# Side-chain requirements of a minibinder against V-type ATP synthase subunit F

Subunit F of the Thermus thermophilus V-type ATP synthase presents nonpolar side chains on both helices and loops, interspersed with charged residues and exposed backbone. A binder must cover the nonpolar surface without stripping the polar groups of water and leaving them unpartnered. Every effect on binding described here, like every structure, is computed rather than measured.

Target sequence: MAVIADPETAQGFRLAGLEGYGASSAEEAQSLLETLVERGGYALVAVDEALLSDPERAVERLMRGRDLPVLLPIAGLKEAFQGHDVEGYMRELVRKTIGFDIKL

Starting minibinder, 93 residues: MSRREARDVRRRIRRIERDLDYVDEQEREVDRLYEVSKKVKDMIEDDLGDPKAKELYDKAEKIMSELKFYKFLLDAAKRALKIIRRRFRRRLQ

Backbone model:
């Protein structure tokens, strides 16, 4: 499974165990998607929807004669999941914001 | 279908099943963070005159909104993976 997102979010997915690829523009994301489809080996490619101007057209052009991958536009990739400890993430956010822990 | 082809298709199905398990795990983590974020909001909602409490409340609300969005993504990925799995299972028949 591959994920195309902004560079920081893509790094978060790599830390979570996904194959994250960073792109900073729609043009860069399209080029990266073409590369991943040509390389093969992915059942699903998730792409940050903010990086796609015309996702259905991009997939149709690249996928002629192919069964895989499924391209999936993704709405939001969050740093909260990069550490696999969402309760720890929230405790740290509380401490940073109000200066002390609360029991959760 | 050859023995090699059937083995390759079964391998693809096993990979898809692992991907579905991962998506299920991500959905559980979304649910956990959502509930913890809601608990934070509930614990400080009477103190919103304090600027730091208000800031924390707004951060928790933003996280909850983003979690709804991420859950939508995960549901979509799960549906796509199930369709791909069904295609490969049919090749074994």
């Amino acid at each position: 499974m591959a994920v195309i997102a902004d560079p920081e979010t893509a790094q978060g997915f790599r830390l979570a165990g996904l194959e994250g690829y960073g792109a900073s523009s729609a043009e860069e994301a399209q080029s990266l998607l073409e590369t991943l489809v040509e390389r093969g080996g992915y059942a699903l490619v998730a792409v940050d929807e903010a990086l796609l101007s015309d996702p259905e057209r991009a997939v149709e052009r690249l996928m002629r004669g192919r069964d895989l991958p499924v391209l999936l536009p993704i709405a939001g990739l969050k740093e909260a999941f990069q550490g696999h400890d969402v309760e720890g993430y929230m405790r740290e956010l509380v401490r940073k914001t109000i200066g002390f822990d609360i029991k959760l | 279908m050859s023995r090699r082809e059937a083995r390759d298709v079964r391998r693809r199905i096993r990979r898809i099943e692992r991907d579905l398990d991962y998506v299920d795990e991500q959905e559980r983590e979304v649910d956990r963070l959502y509930e913890v974020s809601k608990k934070v909001k509930d614990m400080i909602e009477d103190d919103l005159g304090d600027p730091k409490a208000k800031e924390l409340y707004d951060k928790a609300e933003k996280i909850m909104s983003e979690l709804k969005f991420y859950k939508f993504l995960l549901d979509a990925a799960k549906r796509a993976l199930k369709i791909i799995r069904r295609r490969f299972r049919r090749r074994l028949q």

Each candidate is made from, and compared with, the parent sequence, meaning the best design so far. Residues belong to the binder unless assigned to the target.

## p.Lys39Glu and p.Glu55Lys

When p.Lys39Glu and p.Glu55Lys are introduced, the predicted complex is weaker. In the parent sequence, Lys39 on helix 1 rests against target Leu104, and Glu55 on helix 2 against target Thr97. Leu104 ends the target chain, so its carboxylate may repel a glutamate, but the candidate yields no reliable structure to check this. Neither edit is kept.

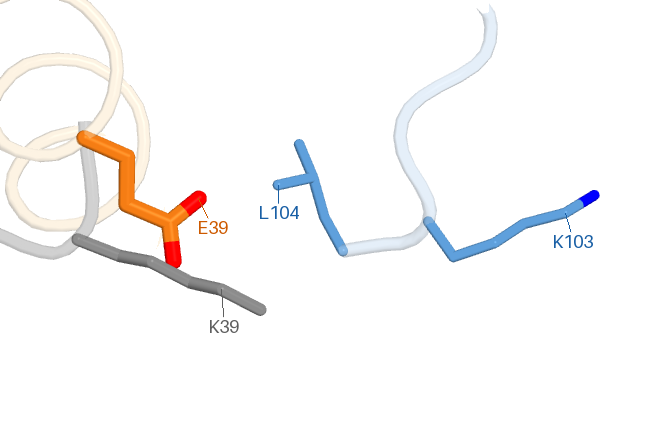
The p.Lys39Glu site, with the old side chain gray, the new one orange, and target Lys103 and Leu104 blue. These views use one predicted model apiece and draw its polar contacts as dashes; some don't hold up in repeat predictions, and the text doesn't count them.

## p.Met43Tyr and p.Glu55Tyr

Binding under p.Met43Tyr and p.Glu55Tyr is predicted to be impaired. Met43 on helix 1 meets target Ile102, and Glu55 meets target Thr97. Rigid rings may fit here less readily than flexible chains, although their placement is uncertain. The parent sequence stands.

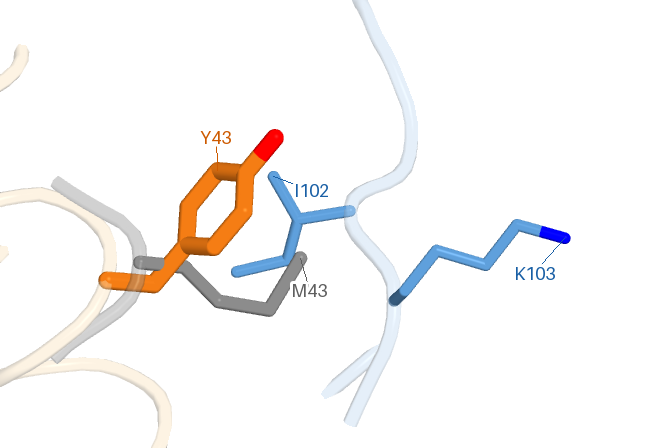
The p.Met43Tyr site with target Ile102 and Lys103, the old binder overlaid on the new pose.

## p.Asp8Arg and p.Phe69Pro

Per the model, p.Asp8Arg with p.Phe69Pro probably enhances recognition of the target greatly. Position 8 makes no lasting contact in either form. On helix 2, Phe69 only grazes target Ala75, whereas Pro69 lies against target Phe13. The binder shifts: Arg12 hydrogen-bonds to the backbone of target Asp67, Asp19 and Tyr22 reach target Leu72 and Ile74, and Leu67 leaves target Phe81. Proline, compact and apt to bend a helix, may permit this seating, but its effect is not isolated. Both edits are carried forward.

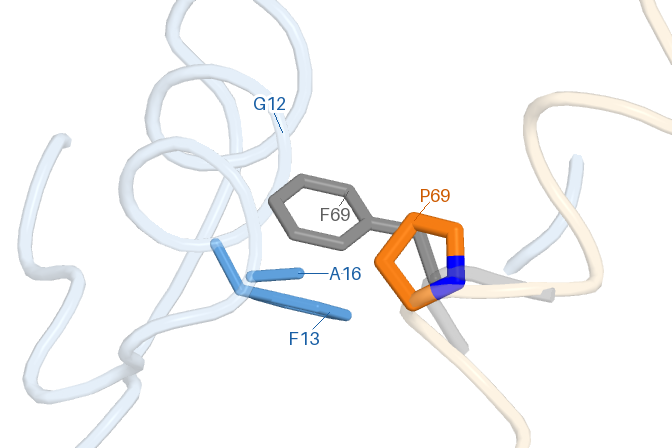
The p.Phe69Pro site with target Gly12, Phe13 and Ala16, the old binder overlaid on the new pose.

## p.Glu29Leu, p.Phe72Val and p.Ala80Asp

Under p.Glu29Leu, p.Phe72Val and p.Ala80Asp, the computed interaction is essentially unaffected. Position 29 on helix 1 exchanges target Phe81 for target His84 and Val86. On helix 2, the smaller Val72 keeps target Leu18 but loses target Ala16. Asp80 hydrogen-bonds to the backbone of target Met1, whereas alanine merely brushes target Leu44. Gains and losses may cancel, and the candidate is set aside.

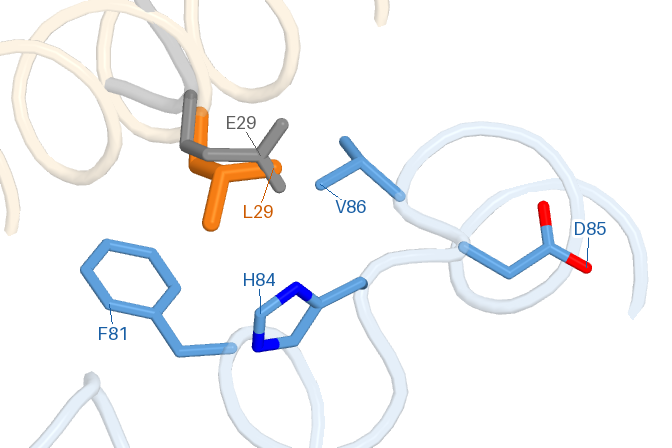
The p.Glu29Leu site with target Phe81, His84, Asp85 and Val86.

## p.Val36Leu, p.Phe72Val and p.Ala80Asp

The predicted consequence of p.Val36Leu, p.Phe72Val and p.Ala80Asp is strengthened binding. Val36 on helix 1 touches target Met90 and Leu104, and the longer leucine adds target Val86 and Glu87, the latter now also met by Arg32. Val72 and Asp80 behave as in the previous candidate. That comparison suggests leucine usefully fills space along the target helix, although it is never tested alone. All three edits enter the parent sequence.

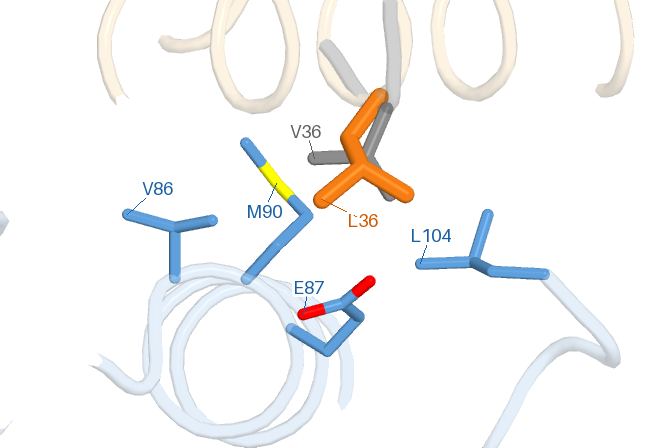
The p.Val36Leu site with target Val86, Glu87, Met90 and Leu104.

## p.Val40Trp and p.Tyr70Arg

The expectation is that p.Val40Trp with p.Tyr70Arg weakens binding severely. Val40 sits among target Met90, Val94 and Leu104. Tyr70 covers target Ile74, Ala75, Leu77 and Phe81, and hydrogen-bonds to that alanine's backbone. No dependable pose emerges; tryptophan may overfill the first site, or arginine may bury a charge in the second. Both are discarded.

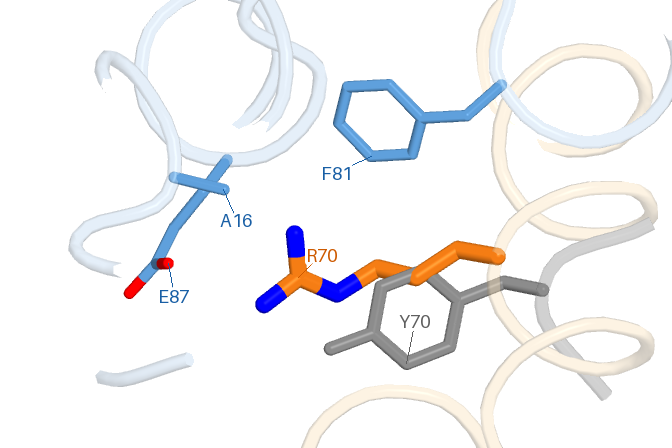
The p.Tyr70Arg site with target Ala16, Phe81 and Glu87, the old binder overlaid on the new pose.

## p.Glu29Ile and p.Glu55Lys

When p.Glu29Ile and p.Glu55Lys are introduced, the modelled complex is weaker. Glu29 contacts target Phe81 and hydrogen-bonds to target His84, whereas Ile29, in a shifted pose, meets target Ala80 and Gly83. Lys55 still touches target Thr97, but Arg15 loses its salt bridge to target Glu56. The displacement may explain the decline, and either edit could cause it. Neither is retained.

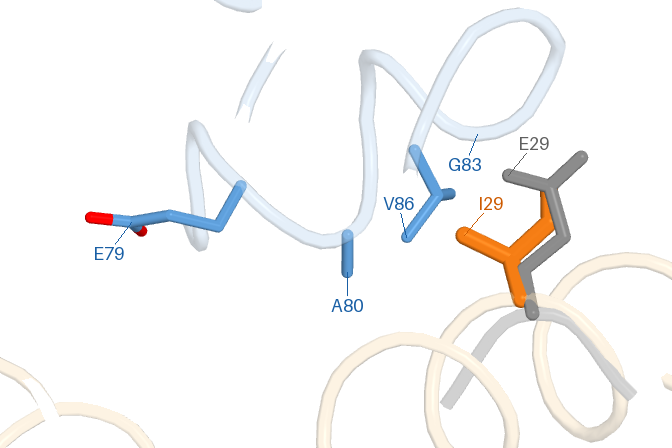
The p.Glu29Ile site with target Glu79, Ala80, Gly83 and Val86, the old binder overlaid on the new pose.

## p.Glu29Leu

Predicted binding under p.Glu29Leu alone is preserved. Leucine forfeits the hydrogen bond to target His84 but stays against target Phe81 and His84 and adds target Val86. Nonpolar contact plausibly compensates for the polar loss. The parent sequence keeps Glu29.

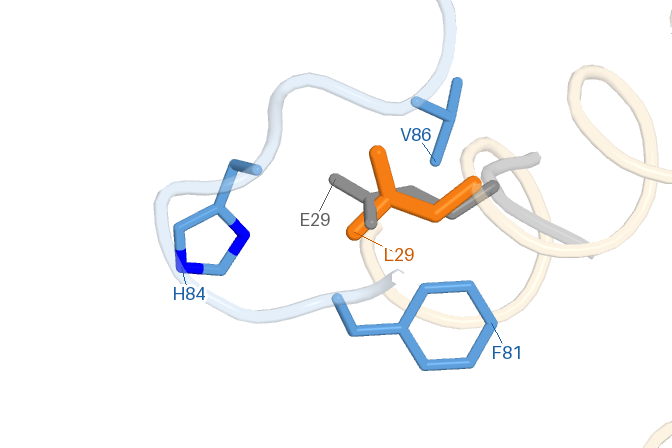
The p.Glu29Leu site with target Phe81, His84 and Val86.

## p.Glu25Thr and p.Val72Leu

Per the model, p.Glu25Thr with p.Val72Leu probably leaves recognition intact. The short Thr25 on helix 1 loses glutamate's hydrogen bond to target His84. Leu72 only skims target Ala16 and Leu18, whereas valine rests on the latter. Neither original contact appears decisive, and the parent sequence is unchanged.

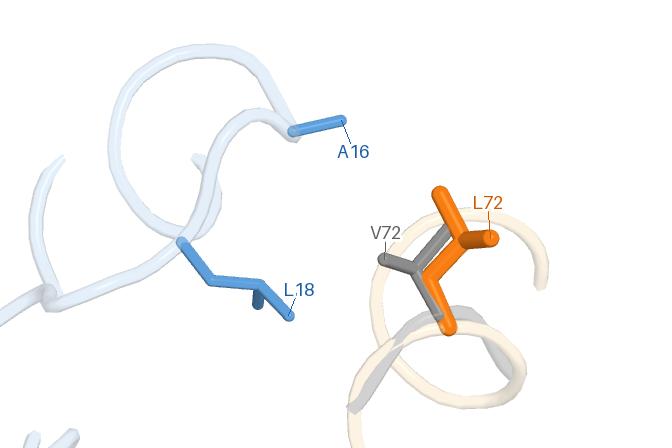
The p.Val72Leu site with target Ala16 and Leu18.

## p.Leu56Phe

Under p.Leu56Phe, the interaction is predicted to be strongly disfavoured. Leu56 on helix 2 nestles among target Val94, Thr97 and Ile98. The candidate cannot be placed with confidence, but since phenylalanine is also nonpolar, size or shape is the likely difficulty. Leucine stays.

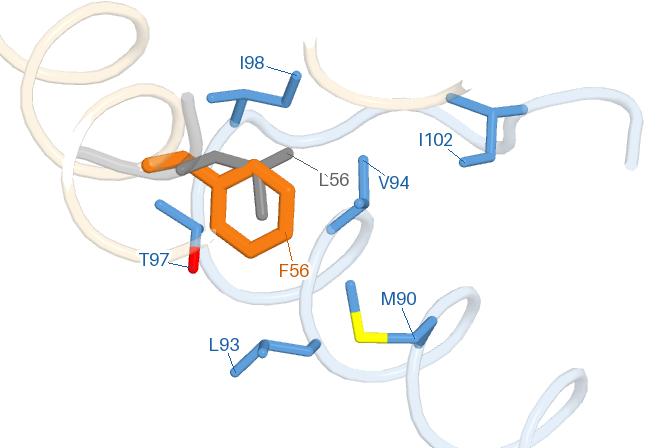
The p.Leu56Phe site with target Met90, Leu93, Val94, Thr97, Ile98 and Ile102.

## p.Glu29Leu and p.Pro69Val

The computed consequence of p.Glu29Leu with p.Pro69Val is weakened binding. Leu29 again meets target Phe81, His84 and Val86, but position 69 moves from target Gly12 and Phe13 to target Ala75 and Lys78. As the binder shifts, Arg12 and Arg15 lose their polar links to target Asp67 and Glu56. Because p.Glu29Leu alone is neutral, removing proline is the probable cause. The candidate is dropped.

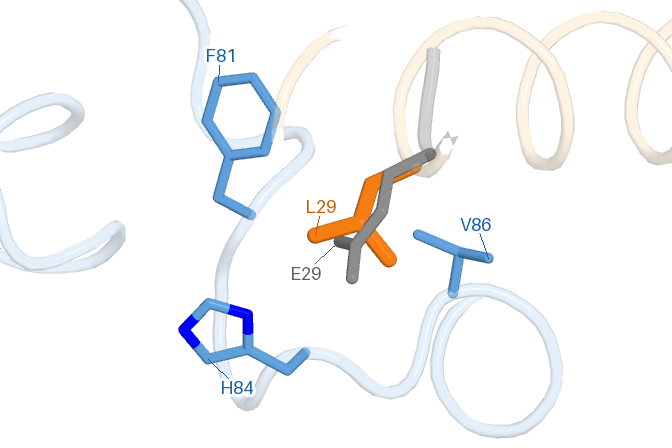
The p.Glu29Leu site with target Phe81, His84 and Val86, the old binder overlaid on the new pose.

## p.Lys59Ser and p.Pro69Tyr

Together, p.Lys59Ser and p.Pro69Tyr are expected to weaken binding greatly. Lys59 on helix 2 lies along target Leu93 and hydrogen-bonds to target Thr97. Serine is probably too short for both roles, and tyrosine may crowd proline's place beside target Gly12 and Phe13, though no trustworthy pose confirms either. Neither edit is kept.

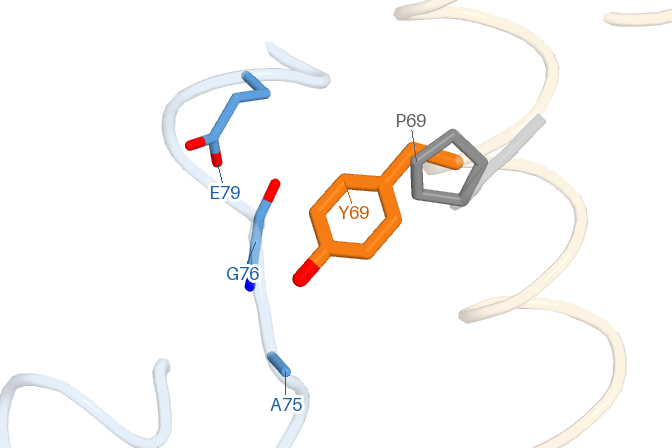
The p.Pro69Tyr site with target Ala75, Gly76 and Glu79, the old binder overlaid on the new pose.

## p.Leu33Trp and p.Leu73Tyr

When p.Leu33Trp and p.Leu73Tyr are introduced, the predicted complex is far weaker. Leu33 on helix 1 contacts target Phe81 and Val86, while Leu73 on helix 2 occupies a cluster of target Met1, Val3, Phe13, Leu18 and Ile74. The new arrangement is unresolved, but excess bulk or a buried hydroxyl could disrupt these nonpolar sites. Both leucines remain.

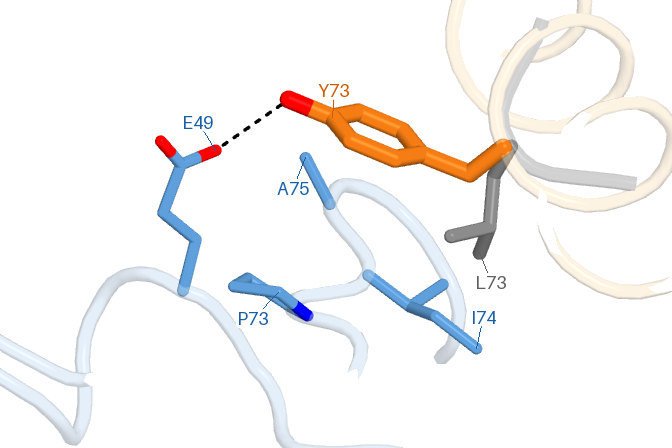
The p.Leu73Tyr site with target Glu49, Pro73, Ile74 and Ala75, the old binder overlaid on the new pose.

## p.Ser37Leu

Modelled binding under p.Ser37Leu is severely impaired. Ser37 on helix 1 scarcely reaches target Met90, and the candidate has no reliable pose, so contacts do not explain the loss. Leucine may crowd the interface or the binder's own helices. Serine is retained.

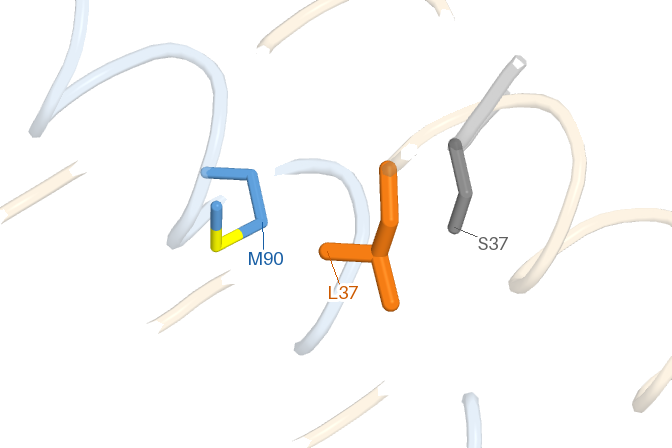
The p.Ser37Leu site with target Met90.

## p.Leu33Phe, p.Lys39Glu and p.Leu73Phe

Per the model, combining p.Leu33Phe, p.Lys39Glu and p.Leu73Phe probably impairs recognition. Phe33 leaves target Phe81 and spreads over target Ala80, Val86, Tyr89 and Met90, while Phe73 keeps leucine's partners. Glu39 loses lysine's hydrogen bond to the backbone of target Leu104, and Arg12 approaches the like-charged target Arg39. Both candidates bearing Glu39 fare worse, which hints at a preference for lysine without isolating it. The parent sequence stands.

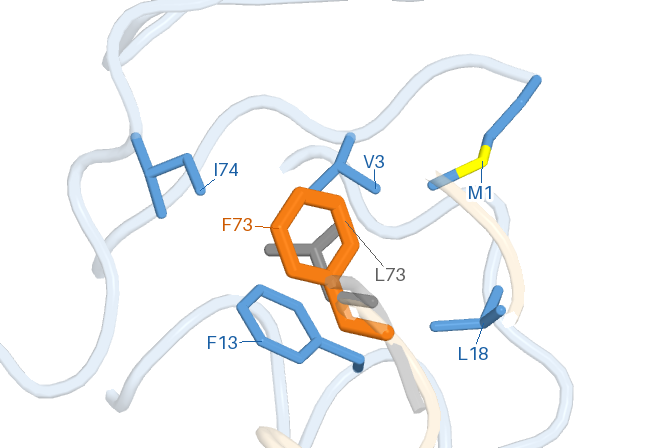
The p.Leu73Phe site with target Met1, Val3, Phe13, Leu18 and Ile74.

## p.Val30Ser

Under p.Val30Ser, the computed interaction is slightly favoured. Val30 on helix 1 presses against target Phe81, which serine hardly reaches. Neighbouring Glu29 gains target Val86 but loses its hydrogen bond to target His84. These contacts do not clearly explain the small gain. The edit is carried forward.

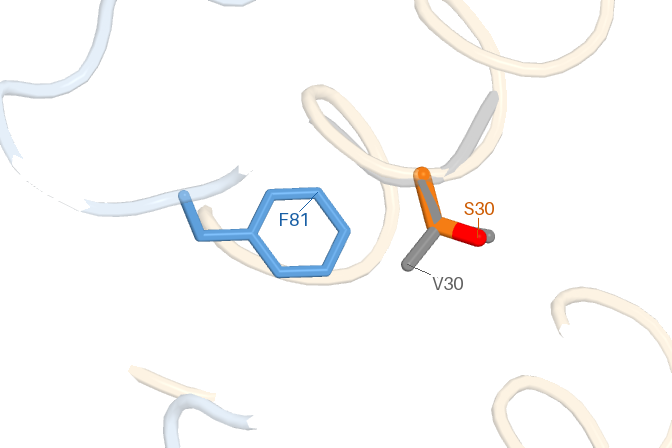
The p.Val30Ser site with target Phe81.

## p.Glu25Thr and p.Arg91Tyr

The predicted consequence of p.Glu25Thr with p.Arg91Tyr is weakened binding. Thr25 again gives up the hydrogen bond to target His84. Near the end of helix 2, Tyr91 touches and hydrogen-bonds to target Asp67 but cannot reproduce arginine's salt bridge. Since Thr25 is tolerated in an earlier pairing, the lost charge is the likelier cause. Neither edit is kept.

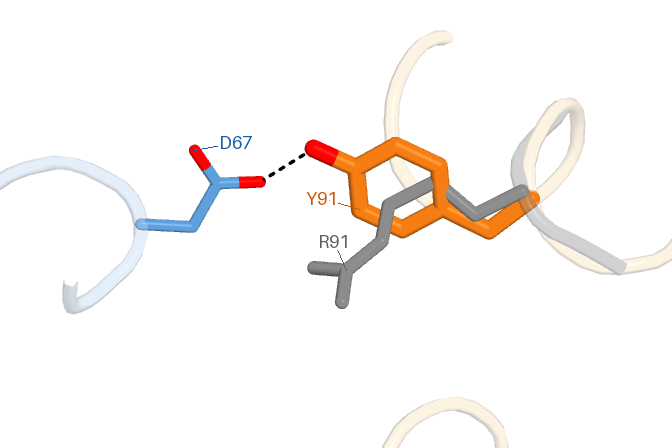
The p.Arg91Tyr site with target Asp67.

## The resulting design and the target's preferences

The best design carries p.Asp8Arg, p.Val30Ser, p.Val36Leu, p.Phe69Pro, p.Phe72Val and p.Ala80Asp. It is predicted to bind far better than the starting sequence, with moderate confidence in the modelled interface.

Final sequence: MSRREARRVRRRIRRIERDLDYVDEQERESDRLYELSKKVKDMIEDDLGDPKAKELYDKAEKIMSELKPYKVLLDAAKRDLKIIRRRFRRRLQ

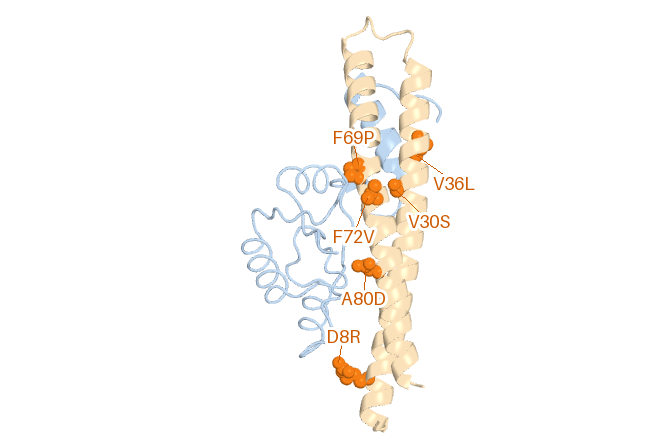
The whole final complex, with the target pale blue, the binder pale orange and side chains that differ from the start as orange spheres.

The predictions favour aliphatic side chains along the target's helical surface from Phe81 to Ile98, supplied by binder Leu33, Leu36, Val40 and Leu56. Against the target's nonpolar loops, they favour Pro69 beside target Phe13, Leu73 in the adjoining cluster, and Tyr70, which offers both a ring and a hydrogen bond.

Around this core, the preferred design pairs Arg15, Arg32 and Arg91 with target Glu56, Glu87 and Asp67. Arg12, Lys39 and Asp80 hydrogen-bond to target backbone, and Lys59 to target Thr97. Positions 25, 29 and 72 tolerate some variation, and serine is marginally preferred at 30.

The predictions argue most clearly against added bulk at 37 and 56 and against replacing Pro69. On the less certain evidence of combined edits, they also discourage aromatic rings at 33, 40, 43 and 73, arginine at 70, charge reversal at 39 or 55, and loss of the long basic side chains at 59 and 91.